Q: The target is a cupin with this sequence: MPDLMPLVSSHMQAARADEHGRSAELVLRDGVLRQSIIALREGTELAEHNAPHAASLQVLVGRVRVTGEDDPVLTAGELHALTHQRHAVVALEDSVFLLTTVTSQPGEPPQRA

The starting minibinder is: SKRTYTVFKVDPEDKEVMAHSGNTMYMFYNAEIDKKGKVKLANGETFTVDLKKIKKGKEEDVIAENN

Predicted complex (target, then binder):
Amino acid sequence: MPDLMPLVSSHMQAARADEHGRSAELVLRDGVLRQSIIALREGTELAEHNAPHAASLQVLVGRVRVTGEDDPVLTAGELHALTHQRHAVVALEDSVFLLTTVTSQPGEPPQRA
Amino acid sequence: SKRTYTVFKVDPEDKEVMAHSGNTMYMFYNAEIDKKGKVKLANGETFTVDLKKIKKGKEEDVIAENN
């Protein structure tokens, strides 16, 4: 059974050392289900260029703001569904979160912009 | 229009690209990626990456263009 807590530590260290303040790793893939651990140094942003089929964000360490609608601030332990539109995640302090996404299935019609 | 990105992860099977520009890490979903590294983003912009370089964990600067 994988333990995310050692990965939280190592990815936070990597993000702090990275020139661009980020570190990311796909930690689970099961068909269309993907889960990535993402670390952002304070002031770094993760932005969706487009929306995935479905997504959620769970903060493991730190504090982030999720922009797009009400712009909630989330801290460790909080889980938030990302709606079917573009979001961005701004690290208000050094943060690590678990991003869960559902990808398109093969043969599914293309989404319209 | 042109956008400059530094690509650091590419997943052709899941049609996902990760890149950064400035202080922003971008997630690109539903990207088409062929075996020669030609990428077409969902918004129609295109660029080419060296897949061997990215698989080695290196980063590559690209210019994404709309035709």
């Amino acid at each position: 059974m994988p333990d995310l807590m050692p990965l939280v530590s190592s990815h936070m260290q990597a993000a702090r050392a990275d020139e661009h303040g980020r570190s990311a790793e796909l930690v689970l893939r099961d068909g269309v289900l993907r889960q990535s651990i993402i670390a952002l140094r304070e002031g770094t942003e993760l932005a969706e260029h487009n929306a995935p089929h479905a997504a959620s964000l769970q903060v493991l360490v730190g504090r982030v703001r999720v922009t797009g609608e009400d712009d909630p601030v989330l801290t460790a332990g909080e889980l938030h569904a990302l709606t079917h539109q573009r979001h961005a995640v701004v690290a208000l302090e050094d943060s690590v979160f678990l991003l869960t996404t559902v990808t398109s299935q093969p043969g599914e019609p293309p989404q319209r912009a | 229009s042109k956008r400059t990105y530094t690509v650091f992860k590419v997943d052709p099977e899941d049609k996902e690209v990760m890149a950064h520009s400035g202080n922003t890490m971008y997630m690109f979903y539903n990207a088409e990626i062929d075996k020669k590294g030609k990428v077409k983003l969902a918004n129609g912009e295109t660029f080419t990456v060296d897949l061997k370089k990215i698989k080695k964990g290196k980063e590559e600067d690209v210019i994404a263009e709309n035709n």

A: The structures and binding effects here are computed predictions, presumably reasonable guesses but not measurements.

Q: Does binding survive the binder mutation F8Y intact?

A: No, it is predicted to weaken. In strand 1, tyrosine rests against target Arg22 as phenylalanine does, and its hydroxyl gains nothing. Meanwhile, binder His20 loses its packing against that arginine. The starting design remains the running best.

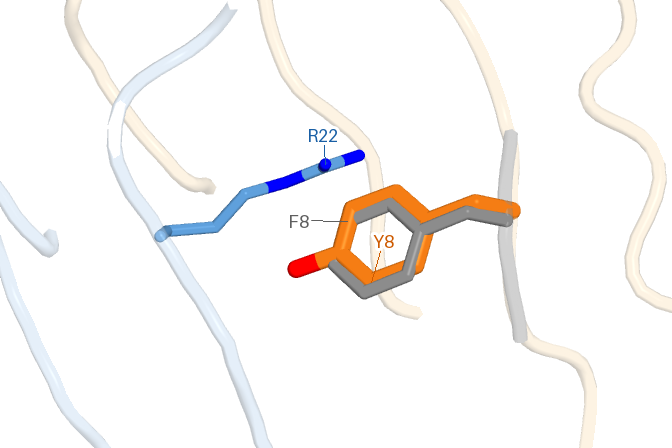
F8Y beside target Arg22, with the old side chain gray, the new one orange and target residues blue. In every panel, a dashed line is a polar contact in that particular model; some don't hold up in repeat predictions, and the text doesn't count them.

Q: Is the T24D variant worse at binding than the running best?

A: Yes, far worse in the prediction, with no reliable bound arrangement. Binder Thr24, in strand 3, touches and hydrogen-bonds to target Glu45. Aspartate would put a negative charge beside that glutamate, probably repelling it.

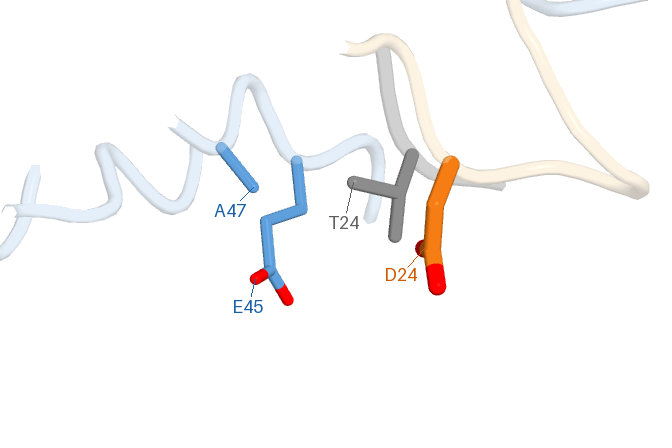
T24D with target Glu45 and Ala47.

Q: Judge H20N: does binding drop?

A: No, predicted binding climbs sharply. Like the histidine, binder Asn20 in strand 2 contacts target His20 and Arg22, though it hydrogen-bonds only to the arginine. Binder Thr6 now reaches target His20 too, so the smaller polar side chain may allow a closer fit. H20N is carried forward.

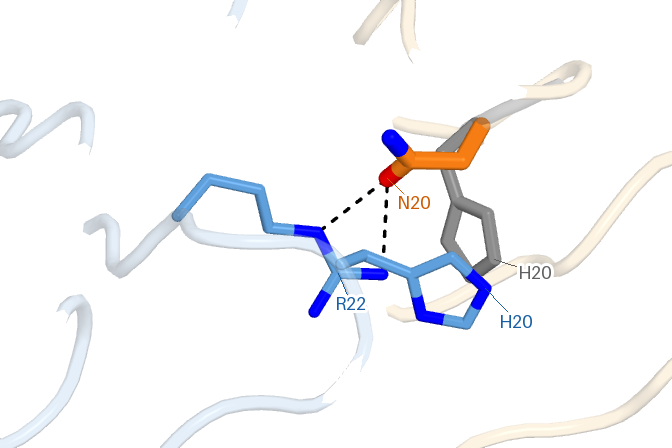
H20N with target His20 and Arg22.

Q: With H20N in place, does binding survive F8Y?

A: Yes, and it is predicted to improve. Binder Tyr8 keeps the contact with target Arg22 and now meets target Ala24, hydrogen-bonding to its backbone. Binder Lys9 and Met18 also reach that alanine, although contacts with target Gly43 and Ile38 disappear. A mutation's value can thus depend on another position. F8Y joins the running best.

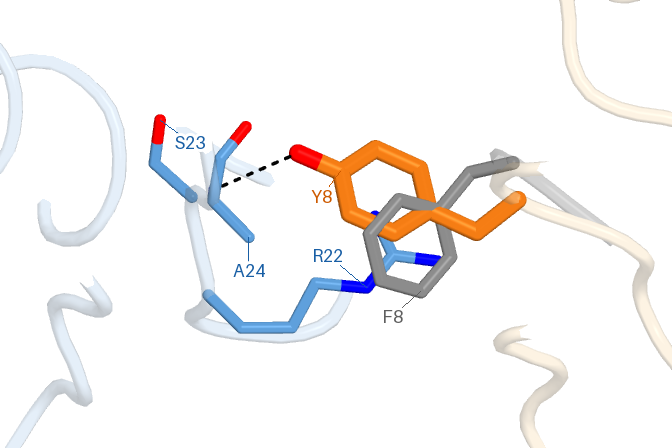
F8Y with target Arg22, Ser23 and Ala24.

Q: Is D11E worse than this running best?

A: Yes, computed binding is far worse. Binder Asp11, in strand 1, forms salt bridges with target Arg29 and Arg34, while glutamate keeps only the Arg29 bridge. The charge is unchanged, so the extra length probably misplaces the carboxylate.

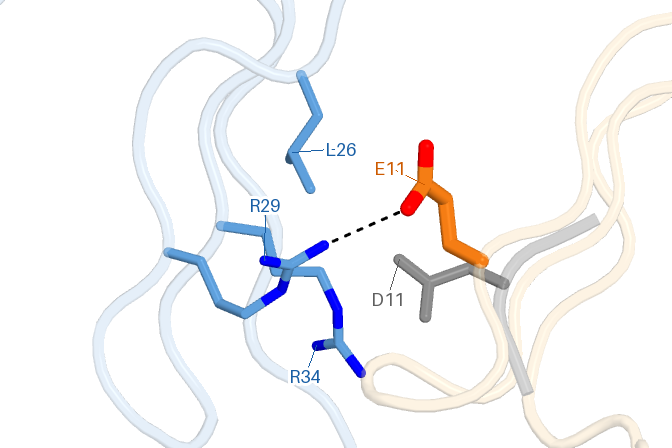
D11E with target Leu26, Arg29 and Arg34.

Q: Does binding drop with E13K?

A: No, it holds about steady in the prediction. Binder Glu13 forms a salt bridge with target Arg29, and lysine puts a like charge there instead. This loop position may matter little because binder Asp11 and Asp14 also pair with that arginine. Glu13 stays.

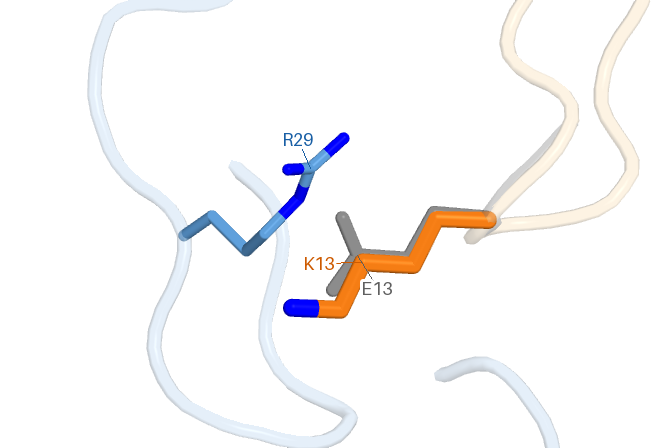
E13K with target Arg29.

Q: Does binding survive K9A, E13D, E16L and N30H together?

A: No, it is predicted to weaken greatly. Binder Ala9 loses target Ala24, while binder Asp13 and Leu16 give up salt bridges to target Arg29 and Arg34, respectively. Binder His30 trades a hydrogen bond with target Ser104 for bonds to the backbone of target Asn50 and Ala51. Binder Tyr8 also loses its hydrogen bond. No single mutation can be blamed.

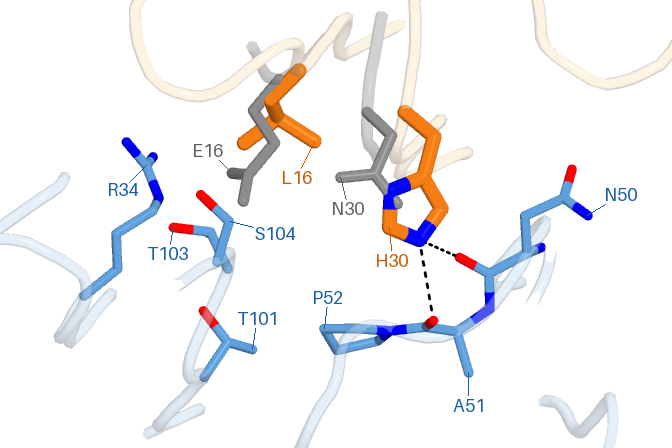
N30H and E16L with target residues including Arg34, Asn50, Ala51 and Ser104.

Q: Is K9L worse than the running best?

A: Yes, predicted binding is far worse, and the binder finds no convincing placement. Its Lys9, in strand 1, lies against target Ala24. Branched leucine may fit poorly where a slender, flexible side chain sits, or the lost charge may matter.

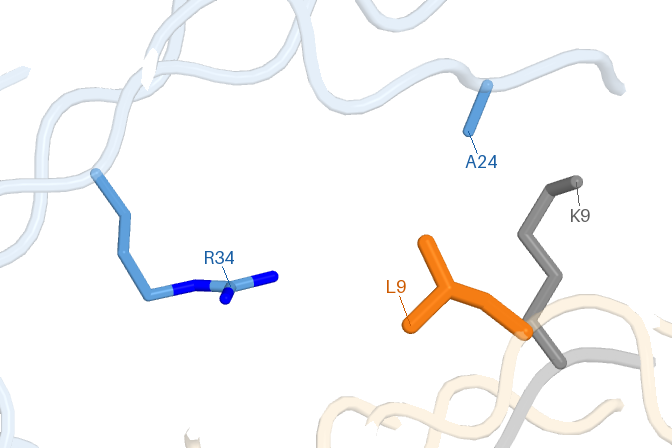
K9L with target Ala24 and Arg34.

Q: Judge Y8L: does binding drop?

A: Yes, modelled binding drops. Leucine still touches target Arg22 but loses the packing and hydrogen bond with target Ala24, and binder Lys9 loses that alanine too. Tyrosine's reach and hydroxyl appear useful once binder Asn20 is present.

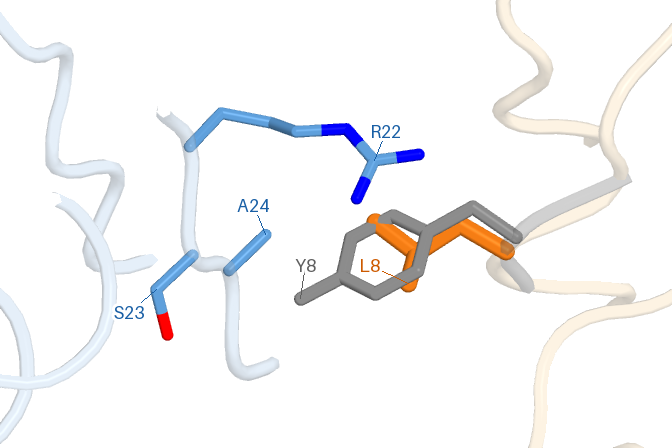
Y8L with target Arg22, Ser23 and Ala24.

Q: Does binding survive M25Y intact?

A: No, it is expected to weaken greatly. Binder Met25, in strand 3, nestles against target Arg22 and Leu46 while its backbone pairs with target Glu45 and Ala47. Tyrosine keeps these contacts and adds target Leu40, but binder Thr24 loses its hold on Glu45. The bulky ring may displace its neighbour.

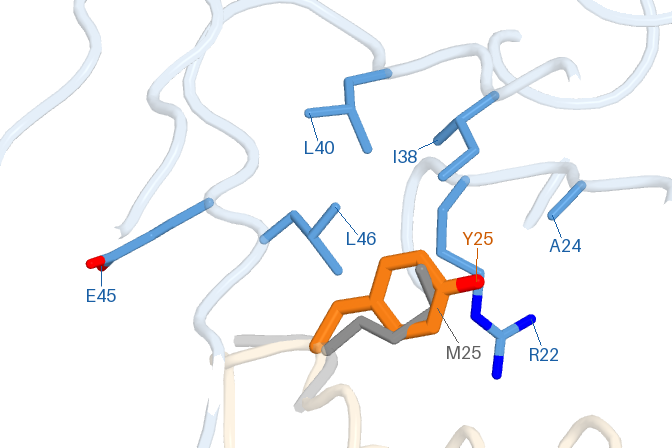
M25Y with target residues including Arg22, Leu40, Glu45 and Leu46.

Q: Is the variant with D14A, M25F, Y29S and E59S worse than the running best?

A: Yes, far worse, by prediction. Binder Ala14 loses salt bridges to target Arg29 and Arg34, and binder Ser59 loses the bridge to target Arg22. Binder Ser29 gives up tyrosine's spread across target Glu48, Asn50, Pro52 and Thr101. Binder Phe25 adds target Ala24, but neighbouring Thr24 loses its hydrogen bond. This round cannot separate the effects.

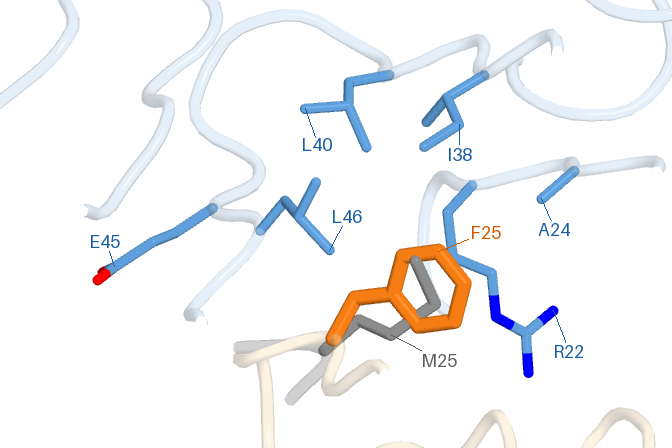
M25F with target residues including Arg22, Ala24, Glu45 and Leu46.

Q: Does binding drop with F28W?

A: Yes, it is predicted to drop. Either ring at this strand 3 position leans on target His49, but with tryptophan, binder Asn43 loses its hydrogen bond to that histidine. The larger ring may crowd the site.

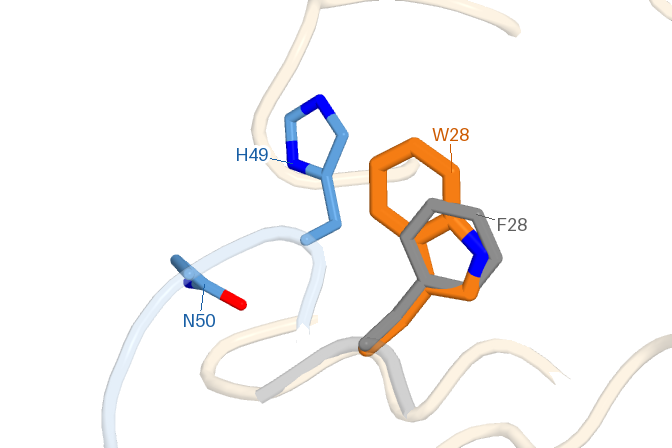
F28W with target His49 and Asn50.

Q: Does binding survive M25R?

A: No, computed binding weakens severely, and no dependable complex emerges. Binder Met25 sits against target Leu46 and Arg22, so arginine would bring a positive charge beside a greasy side chain and another positive charge, a likely mismatch.

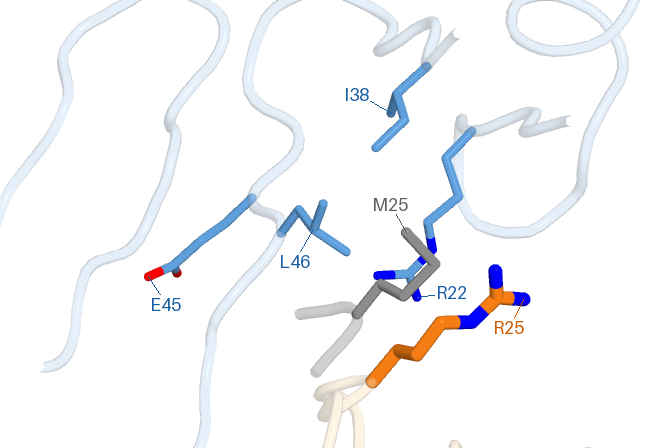
M25R with target Arg22, Ile38, Glu45 and Leu46.

Q: Is the combination of D11E, E13D, N23L and A42P worse than the running best?

A: Yes, predicted binding is far worse, with a placement too uncertain to show new contacts. Beforehand, binder Asp11 and Glu13 pair with target Arg29, while binder loop residues Asn23 and Ala42 only graze the target. D11E is a plausible culprit, being very damaging alone, but the others may contribute.

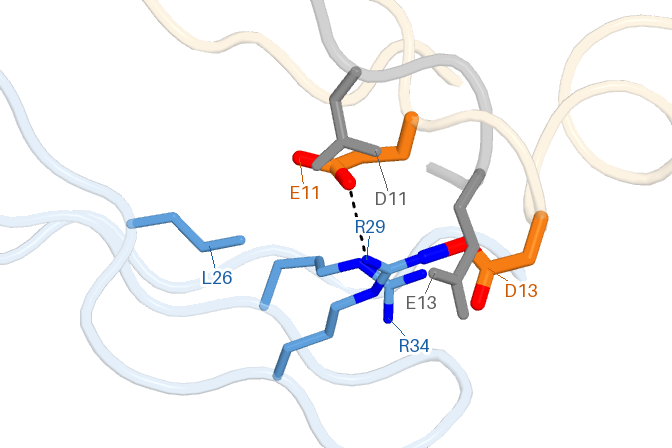
D11E and E13D with target Leu26, Arg29 and Arg34.

Q: Judge N20G: does binding drop?

A: Yes, steeply in the prediction, leaving no trustworthy bound structure. Binder Asn20 touches target His20 and hydrogen-bonds to target Arg22. Glycine has no side chain for either job and may also loosen strand 2.

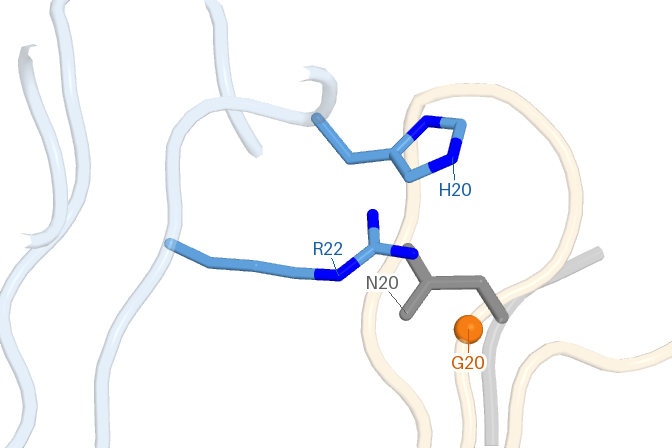
N20G with target His20 and Arg22.

Q: Does binding survive M27Y intact?

A: No, modelled binding weakens greatly. This strand 3 residue keeps its backbone pairing with target Ala47 and His49, but its side chain leaves target Leu46 for Glu48 and Leu99. Binder Tyr8 and Lys9 lose interactions with target Ala24, and binder Asp11 loses target Arg34, suggesting that the ring shifts how the binder sits.

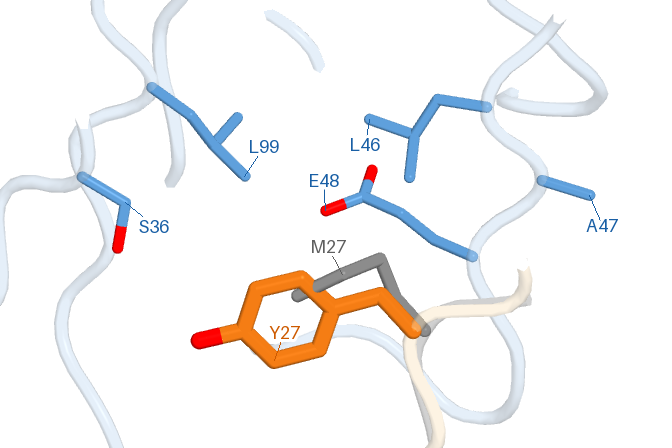
M27Y with target residues including Leu46, Ala47, Glu48 and Leu99.

Q: Is the variant with M25L, A42P, I54M and N66D worse than the running best?

A: No, it is predicted to bind better. Binder Leu25 preserves methionine's backbone pairing and its contacts with target Arg22 and Leu46. Binder Pro42 settles against target Asn50, which alanine only brushes. The binder's Met54, in the helix, and Asp66, in a loop, make no lasting target contact. Binder Lys9 gains a hydrogen bond to the backbone of target Ala24, while binder Asn43 loses its bond to target His49. No mutation earns the credit alone, and all four are carried forward.

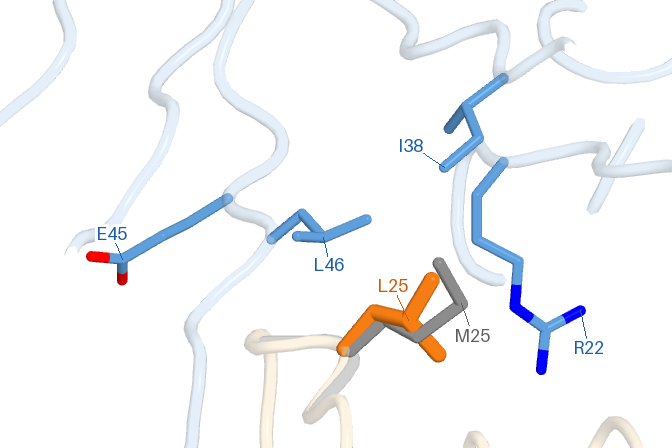
M25L with target Arg22, Ile38, Glu45 and Leu46.

Q: Does binding drop with K9I?

A: Yes, predicted binding drops sharply. Isoleucine loses lysine's packing and hydrogen bond with target Ala24, and binder Pro42 comes away from target Asn50. As with leucine, a branched hydrophobic side chain seems a poor substitute here.

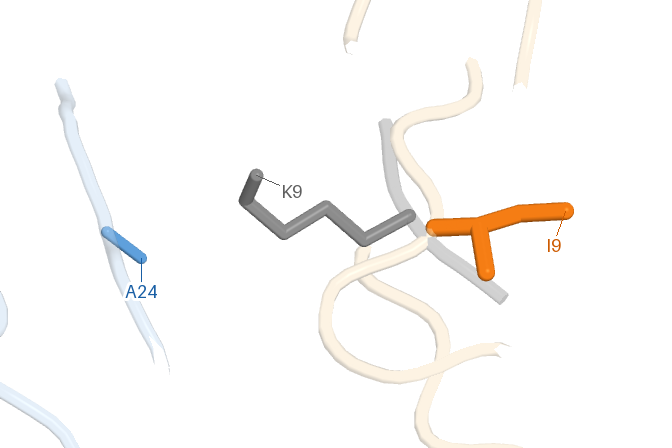
K9I with target Ala24.

Q: Does binding survive E13L intact?

A: Yes, essentially intact in the prediction. Leucine loses the salt bridge to target Arg29 but still lies against it, and its backbone hydrogen-bonds to target Gln105. Binder Lys9 loses its hydrogen bond to target Ala24. The charge at binder position 13 again looks dispensable, and the running best is unchanged.

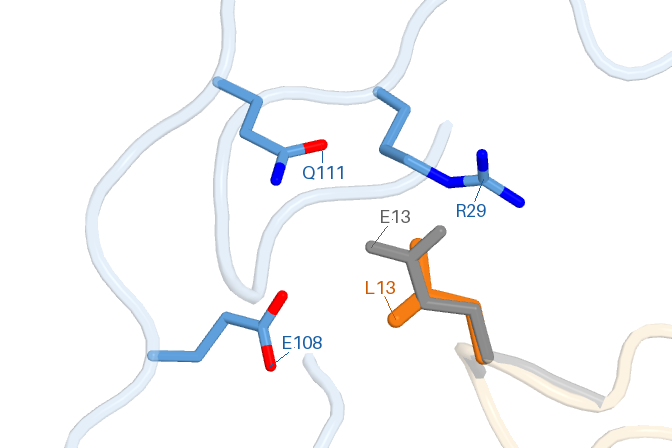
E13L with target Arg29, Glu108 and Gln111.

Q: Which design is best overall?

A: The one carrying F8Y, H20N, M25L, A42P, I54M and N66D. It is predicted to bind far better than the start, with a confidently modelled interface: SKRTYTVYKVDPEDKEVMANSGNTLYMFYNAEIDKKGKVKLPNGETFTVDLKKMKKGKEEDVIAEDN

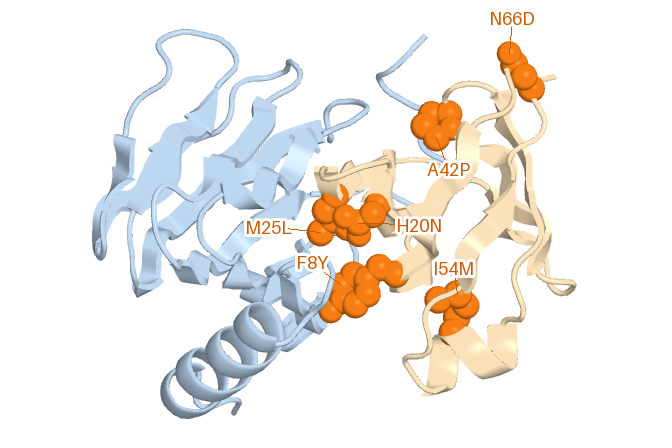
The final complex, with the target pale blue, the binder pale orange and side chains that differ from the start as orange spheres.

Q: What does this target want from a binder?

A: The predictions favor a binder strand whose backbone pairs with target Glu45, Ala47 and His49. Along that strand they favor Thr24 beside the target's glutamate, and nonaromatic hydrophobic side chains against target Leu46: leucine or methionine at 25, methionine at 27. Binder Phe28 covers target His49, and binder Tyr29 spans the patch around target Pro52, though its contribution is never isolated.

Around target His20, Arg22 and Ala24, they favor the binder's small polar Asn20, with Tyr8 in its company, and the long, flexible Lys9. Facing target Arg29 and Arg34, they favor an acidic binder cluster, especially the short Asp11, while position 13 tolerates lysine or leucine.

They argue against giving the binder aspartate at 24, arginine at 25, aromatic rings at 25 or 27, tryptophan at 28, glycine at 20, branched hydrophobic residues at 9 or a longer acid at 11.